Researcher: How does an antibody hold a surface where charged, polar and aromatic groups sit side by side? Covering them displaces water, so each needs a suitable partner. That is the problem at this site on the DM10 domain of human nucleoside diphosphate kinase homolog 7.

The target is: HSERFVFIAEWYDPNASLLRRYELLFYPGDGSVEMHDVKNHRTFLKRTKYDNLHLEDLFIGNKVNVFSRQLVLIDYGDQYTARQLGSRK

The starting antibody Fv is: VH: QVQLVQSGAEVKKPGASVKVSCKASGYTGGVVRYNWVRQAPRQGLEWMGMISSNTGYTRYAQKFKDRVTMTRDTSTSTVYMELSSLRSEDTAVYYCARVDFGSSPTDEYHYWGQGTLVTVSS VL: DIVMTQTPLSLSVTPGQPASISCRSSESLEHPNGETDLYWYLHKPGQPPQLLIYLASNRASGVPDRFSGSGSGTDFTLKISRVEAEDVGVYYCMQTYSYPLTFGGGTKVEIK

This is the structural model for those sequences.
């Protein structure tokens, strides 16, 4: 029932020398985040409050930190997010 | 007004590949999503996947993920769908569909290409 | 995957009579702001699908006002107040709430 936005995020994993791709879910109502591995449909980060990410940080091309990982937001993860946030600059 | 023009009909043998193009008239600066949808004879509509025109990001239906590749050429406003390892059941009309999101959440503009018949026969 | 179930499979309608098509989703398509990711298409042979209704209840440009969409959550209805000969074809509902996008099985509408 709570509003959420879904982004596709990339993380360069320095230990593996690989780009990893996640769905980053953000819930503006309580400031929580959740991450899922796109390829395997597995939870990578269970939903948890995260005070250092805000809705104004969520636009395509931006770099955001989720705990110890710097993520680049590369696309919208669903039609709702694209529709609601696609005109933002 | 946006128009989508697809490449012409193709006849292919089993095991071959087909690459269907979809060229958009006009340029738009908004969020643009393309979907590929097919219809086999006497069947319903089937979603194959999407490509973001803005970033090239793709999602594929599980059924096609190992055989389909969607790409874009931003300089010509064209998207492509390539389906490999063709079988007779891939005989279908293939459509590109596009949604453009406007300045408000209810501003959606939808466009469809004319369809491309792909016939797979031995 | 969200499963879309349409009923009936076919309708045979006398010209000028109303028609009603039902679509049910296996999961809610409604967002907290009330937007509902449900679309209705008419597909005629030899033509691309034609969008009739977007976001459950909004009539697409150029679509006659005899077409209306309603419903929320998991239950949706397309109504045609007076069926005309040009309305013959197969009607599909589609959801865009989550990938993969999925269609209903279709409802064939014919004129008696």
């Amino acid at each position: 029932h709570s509003e959420r936005f879904v982004f596709i995020a990339e993380w360069y994993d320095p230990n593996a020398s690989l780009l990893r791709r996640y769905e980053l879910l953000f819930y503006p109502g309580d400031g929580s985040v959740e991450m899922h591995d796109v390829k395997n449909h597995r939870t990578f980060l269970k939903r948890t409050k995260y005070d250092n990410l805000h809705l104004e940080d969520l636009f395509i091309g931006n770099k955001v930190n989720v705990f110890s990982r710097q993520l680049v937001l590369i696309d919208y993860g669903d039609q709702y997010t694209a529709r609601q946030l696609g005109s933002r600059k | 007004q946006v128009q989508l023009v697809q490449s012409g009909a193709e006849v292919k043998k089993p095991g071959a590949s087909v690459k269907v193009s979809c060229k958009a008239s006009g340029y738009t600066g908004g969020v643009v999503r393309y979907n590929w949808v097919r219809q086999a004879p006497r069947q319903g509509l089937e979603w194959m996947g999407m490509i973001s025109s803005n970033t090239g990001y793709t999602r594929y239906a599980q059924k096609f993920k190992d055989r389909v590749t969607m790409t874009r050429d931003t300089s010509t406003s064209t998207v492509y769908m390539e389906l490999s390892s063709l079988r007779s059941e891939d005989t279908a009309v293939y459509y590109c569909a596009r949604v453009d999101f406007g300045s408000s959440p209810t501003d959606e503009y939808h466009y469809w290409g004319q369809g491309t018949l792909v016939t797979v026969s031995s | 995957d969200i499963v879309m179930t349409q009923t009936p499979l076919s309708l045979s309608v006398t010209p000028g009579q109303p028609a009603s098509i039902s679509c049910r989703s296996s999961e809610s398509l409604e967002h907290p702001n009330g937007e509902t990711d449900l679309y209705w298409y008419l597909h005629k042979p030899g033509q691309p699908p034609q969008l009739l209704i977007y976001l459950a209840s909004n009539r697409a440009s150029g679509v006659p006002d005899r077409f209306s969409g309603s419903g929320s959550g998991t239950d949706f209805t397309l109504k045609i107040s007076r069926v005309e000969a040009e309305d013959v074809g197969v009607y599909y509902c589609m959801q865009t709430y989550s990938y993969p996008l999925t269609f209903g099985g279709g409802t064939k509408v014919e004129i008696k």

Modeller: The structures and the direction of every change in binding come from computation, without experimental confirmation. HC and LC mark the antibody's heavy and light chains, each numbered sequentially; contact partners without a chain label belong to the target.

Researcher: What does LC His31Met do in CDR-L1?

Modeller: Predicted affinity falls sharply. Histidine rests against target Tyr80, while the mutant cannot be placed reliably. The flat ring may be important there.

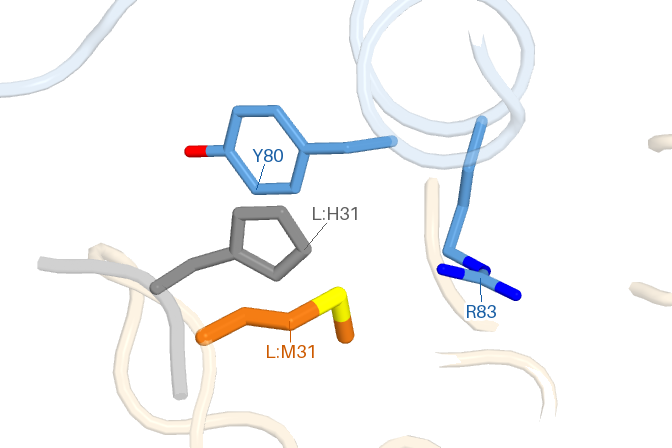
LC His31Met near target Tyr80 and Arg83, with the old side chain gray, the new one orange and target residues blue. Only one of the repeated predictions is pictured each time, with dashes for its possible hydrogen bonds; a bond that most other predictions lack is treated as absent in the text.

Researcher: And LC Thr96Ser, in CDR-L3?

Modeller: Predicted affinity holds level, so threonine stays. Both residues touch Gln79 in the target's helix, and serine adds a hydrogen bond, which may merely replace one to water.

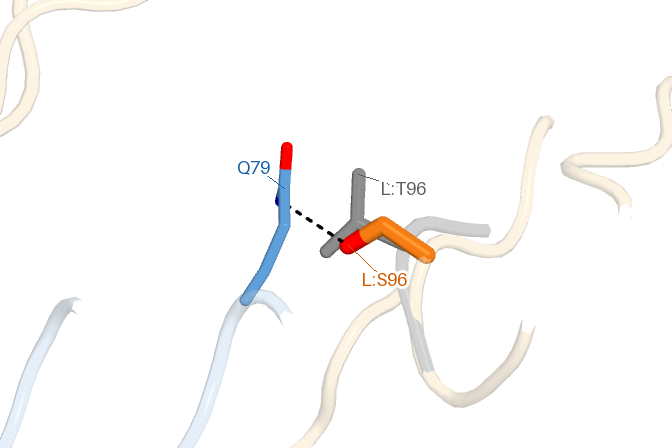
LC Thr96Ser beside target Gln79.

Researcher: How does HC Tyr57Leu fare in CDR-H2?

Modeller: There is no clear predicted change, and it is not kept. Leucine preserves tyrosine's contacts with strand residues Ile8 and Arg21 but loses Asp75. New hydrogen bonds elsewhere, to Gln79 and the Gly77 backbone, may compensate.

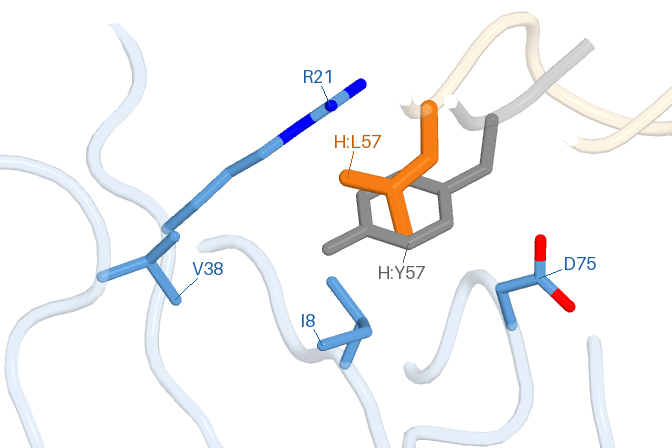
HC Tyr57Leu with target Ile8, Arg21 and Asp75.

Researcher: What about LC Thr96Asn?

Modeller: It probably brings a predicted loss, so threonine remains. Asparagine keeps the Gln79 contact and adds a hydrogen bond, as serine does, but LC Glu35 loses its bond to Gln84. The longer side chain may disturb the nearby fit.

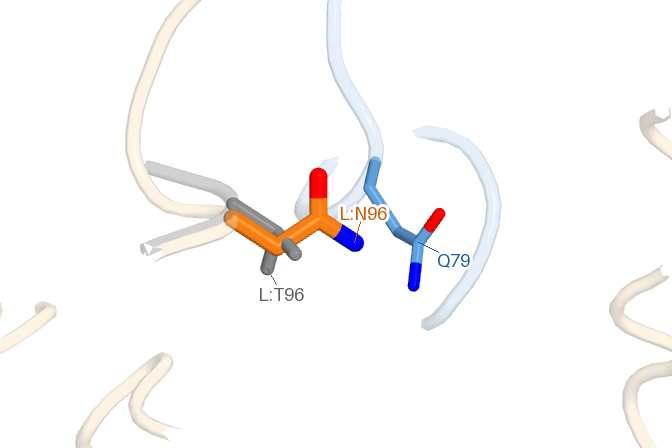
LC Thr96Asn beside target Gln79.

Researcher: And HC Tyr57Phe?

Modeller: Predicted affinity rises, making this the best design so far. The contacts do not explain it well: of tyrosine's partners, phenylalanine retains only Ile8. HC Arg59 gains a hydrogen bond to the Gly77 backbone, but does so with leucine too. Perhaps the position prefers a ring with no hydroxyl to strip of water.

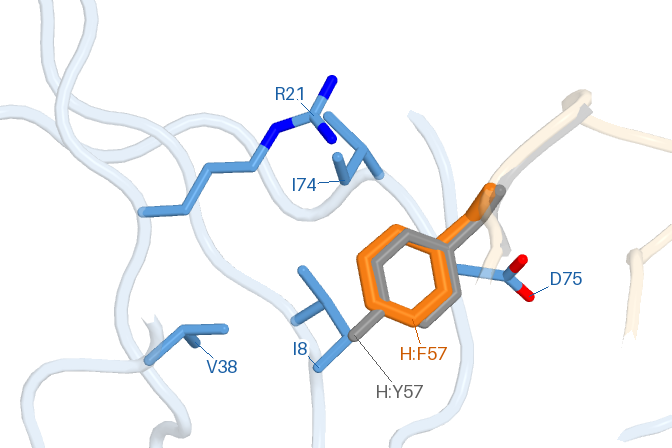
HC Tyr57Phe with target Ile8, Arg21, Ile74 and Asp75.

Researcher: With phenylalanine carried forward, what does HC Ser52Arg do in the same loop?

Modeller: It causes a large predicted loss and is dropped. Serine hydrogen-bonds to Asp75. Arginine could in principle pair with that acid, but no dependable binding arrangement emerges, suggesting too little room.

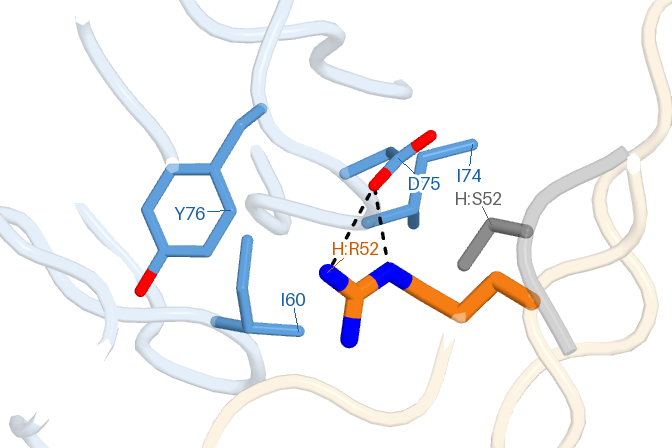
HC Ser52Arg near target Ile60, Ile74, Asp75 and Tyr76.

Researcher: What about LC Glu35His, in CDR-L1?

Modeller: It is predicted to diminish binding, so glutamate stays. Histidine preserves the hydrogen bond to Gln84 but gives up the salt bridge to Arg83. The negative charge appears to matter.

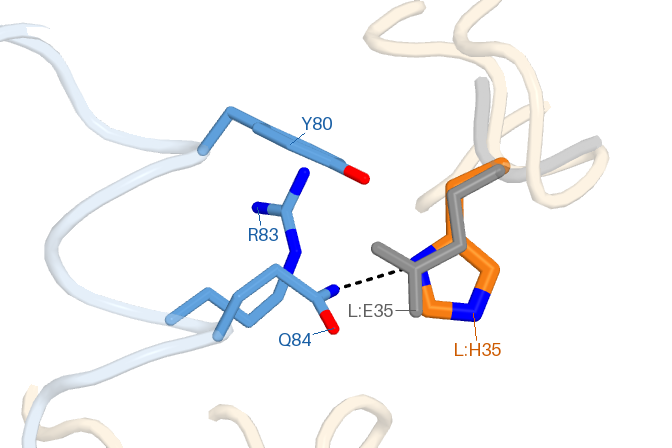
LC Glu35His with target Tyr80, Arg83 and Gln84.

Researcher: How does HC Phe101Trp do in CDR-H3?

Modeller: Predicted affinity hardly moves, and phenylalanine stays. Tryptophan still covers Ala82 and Arg83, reaches Ser87 and bonds through its backbone to Arg88. However, HC Ser52 and HC Thr55 lose their hydrogen bonds to Asp75, so the effects may cancel.

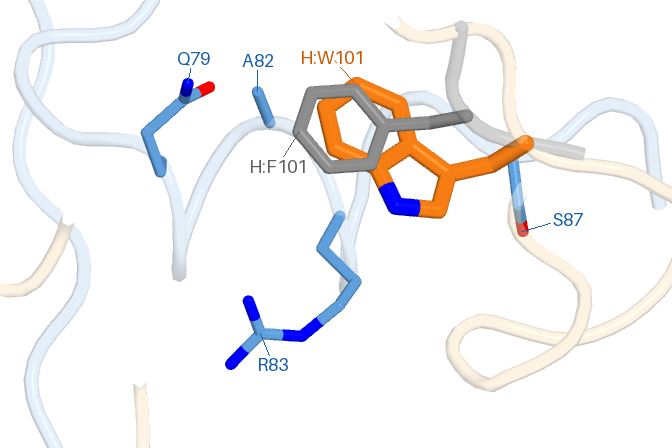
HC Phe101Trp with target Gln79, Ala82, Arg83 and Ser87.

Researcher: And LC His31Lys?

Modeller: Predicted affinity falls far below that of the best design so far, and the edit is discarded. As with methionine, replacing the ring against Tyr80 leaves no trustworthy model of the complex. A flexible chain, charged or neutral, seems a poor substitute.

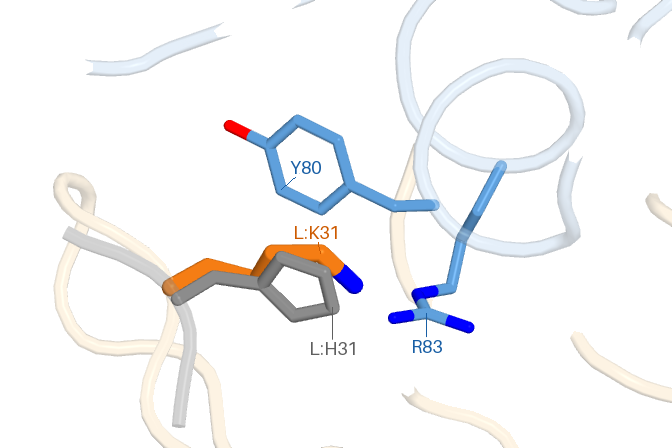
LC His31Lys near target Tyr80 and Arg83.

Researcher: What happens with LC Leu55Glu, in CDR-L2?

Modeller: The result is a predicted loss, so leucine remains. Leucine lies against Arg83, whereas glutamate only grazes it despite the opposite charge. That arginine already pairs with LC Glu35 and LC Asp37, so another acid may sacrifice packing and crowd like charges.

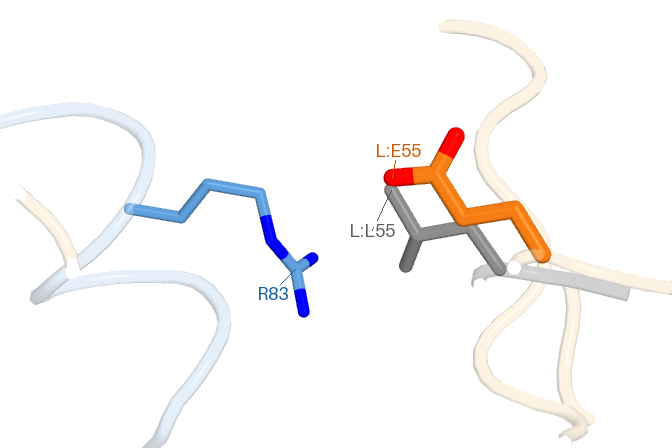
LC Leu55Glu beside target Arg83.

Researcher: What about HC Arg33Trp, in CDR-H1?

Modeller: It is predicted to boost binding, and this mutant becomes the best design so far. Arginine's salt bridge to Asp75 gives way to an indole ring lying against Tyr76, Asp78, Gln79 and Ala82. Broad packing apparently outweighs the ion pair, whose charges are costly to take out of water.

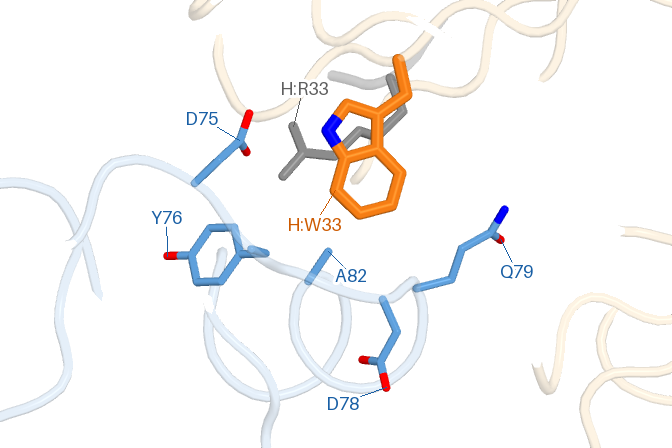
HC Arg33Trp with target Asp75, Tyr76, Asp78, Gln79 and Ala82.

Researcher: From there, what does HC Trp33Tyr do?

Modeller: It gives a slight predicted gain and is carried forward. Tyrosine keeps the Ala82 contact, gives up tryptophan's others, and both touches and hydrogen-bonds to Asp75. HC Ser52 and HC Thr55 release that acid, while HC Phe57 gains contact with it and Ile74, and HC Val31 meets Gly86. A ring with a hydroxyl may combine packing with some of arginine's polar role.

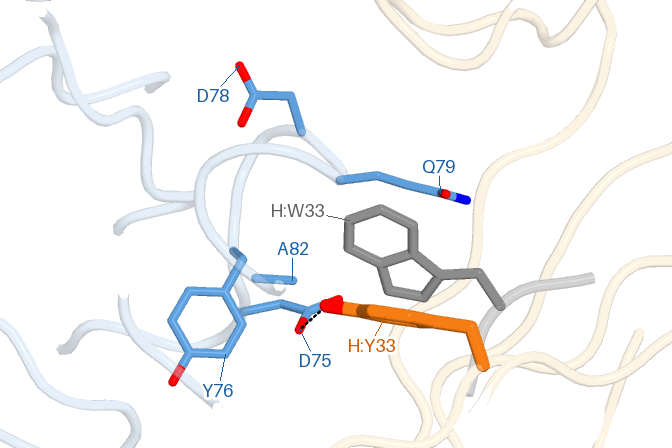
HC Trp33Tyr with target Asp75, Tyr76, Asp78, Gln79 and Ala82.

Researcher: And HC Phe101Tyr?

Modeller: Predicted binding is essentially unchanged, so phenylalanine is retained. Either ring lies against Gln79, Ala82 and Arg83. Tyrosine adds a hydrogen bond to Gln79, while HC Arg59 trades its Gly77 bond for a salt bridge to Asp75, with no evident net benefit.

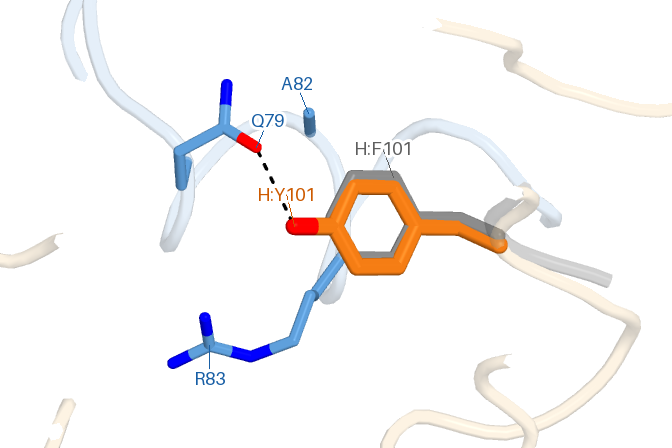
HC Phe101Tyr with target Gln79, Ala82 and Arg83.

Researcher: How does HC Pro105Ser fare in CDR-H3?

Modeller: Predicted affinity stays about the same, and the edit is not adopted. Proline only brushes Arg83 and serine makes no lasting target contact, so this position probably contributes little directly.

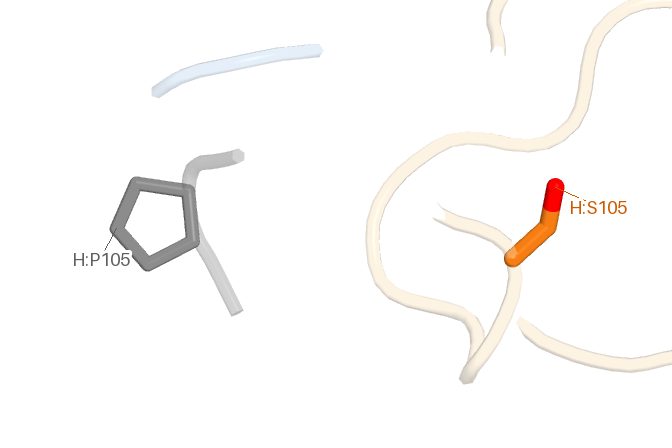
HC Pro105Ser, with the old binder overlaid on the new pose and no target residue close enough to draw.

Researcher: Which design comes out best overall?

Modeller: The one carrying HC Tyr57Phe and HC Arg33Tyr, the latter reached through tryptophan. It shows a large predicted gain over the start, and its interface is modelled with confidence.

Its sequence is: VH: QVQLVQSGAEVKKPGASVKVSCKASGYTGGVVYYNWVRQAPRQGLEWMGMISSNTGFTRYAQKFKDRVTMTRDTSTSTVYMELSSLRSEDTAVYYCARVDFGSSPTDEYHYWGQGTLVTVSS VL: DIVMTQTPLSLSVTPGQPASISCRSSESLEHPNGETDLYWYLHKPGQPPQLLIYLASNRASGVPDRFSGSGSGTDFTLKISRVEAEDVGVYYCMQTYSYPLTFGGGTKVEIK

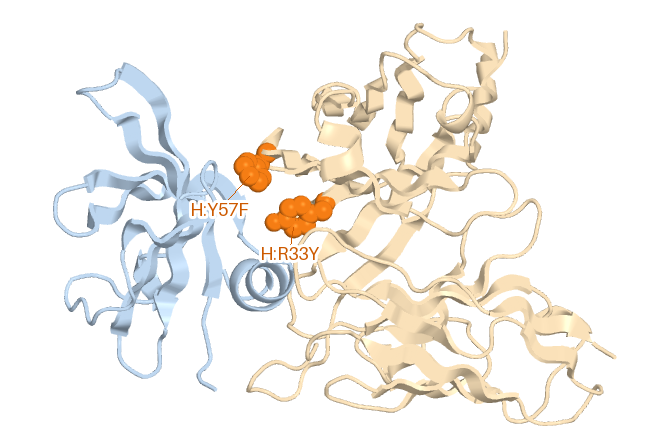
The final complex, with the target pale blue, the binder pale orange, and the changed side chains HC Tyr33 and HC Phe57 as orange spheres.

Researcher: So what does this target want from a binder?

Modeller: The predictions favor aromatic rings across the site: HC Tyr33 bonding to Asp75, nonpolar HC Phe57 over the strands around Ile8, and HC Phe101 on the helix, where tyrosine or tryptophan does about as well. They favor keeping LC His31 against Tyr80, and surrounding Arg83 with the acids LC Glu35 and LC Asp37 plus nonpolar LC Leu55, though no edit tests the aspartate.

They disfavor flexible chains in place of LC His31, arginine's bulk at HC Ser52, removing the charge of LC Glu35, an acid in place of LC Leu55, and probably asparagine at LC Thr96. Extra hydrogen bonds to target Gln79 bring no predicted gain in these mutants.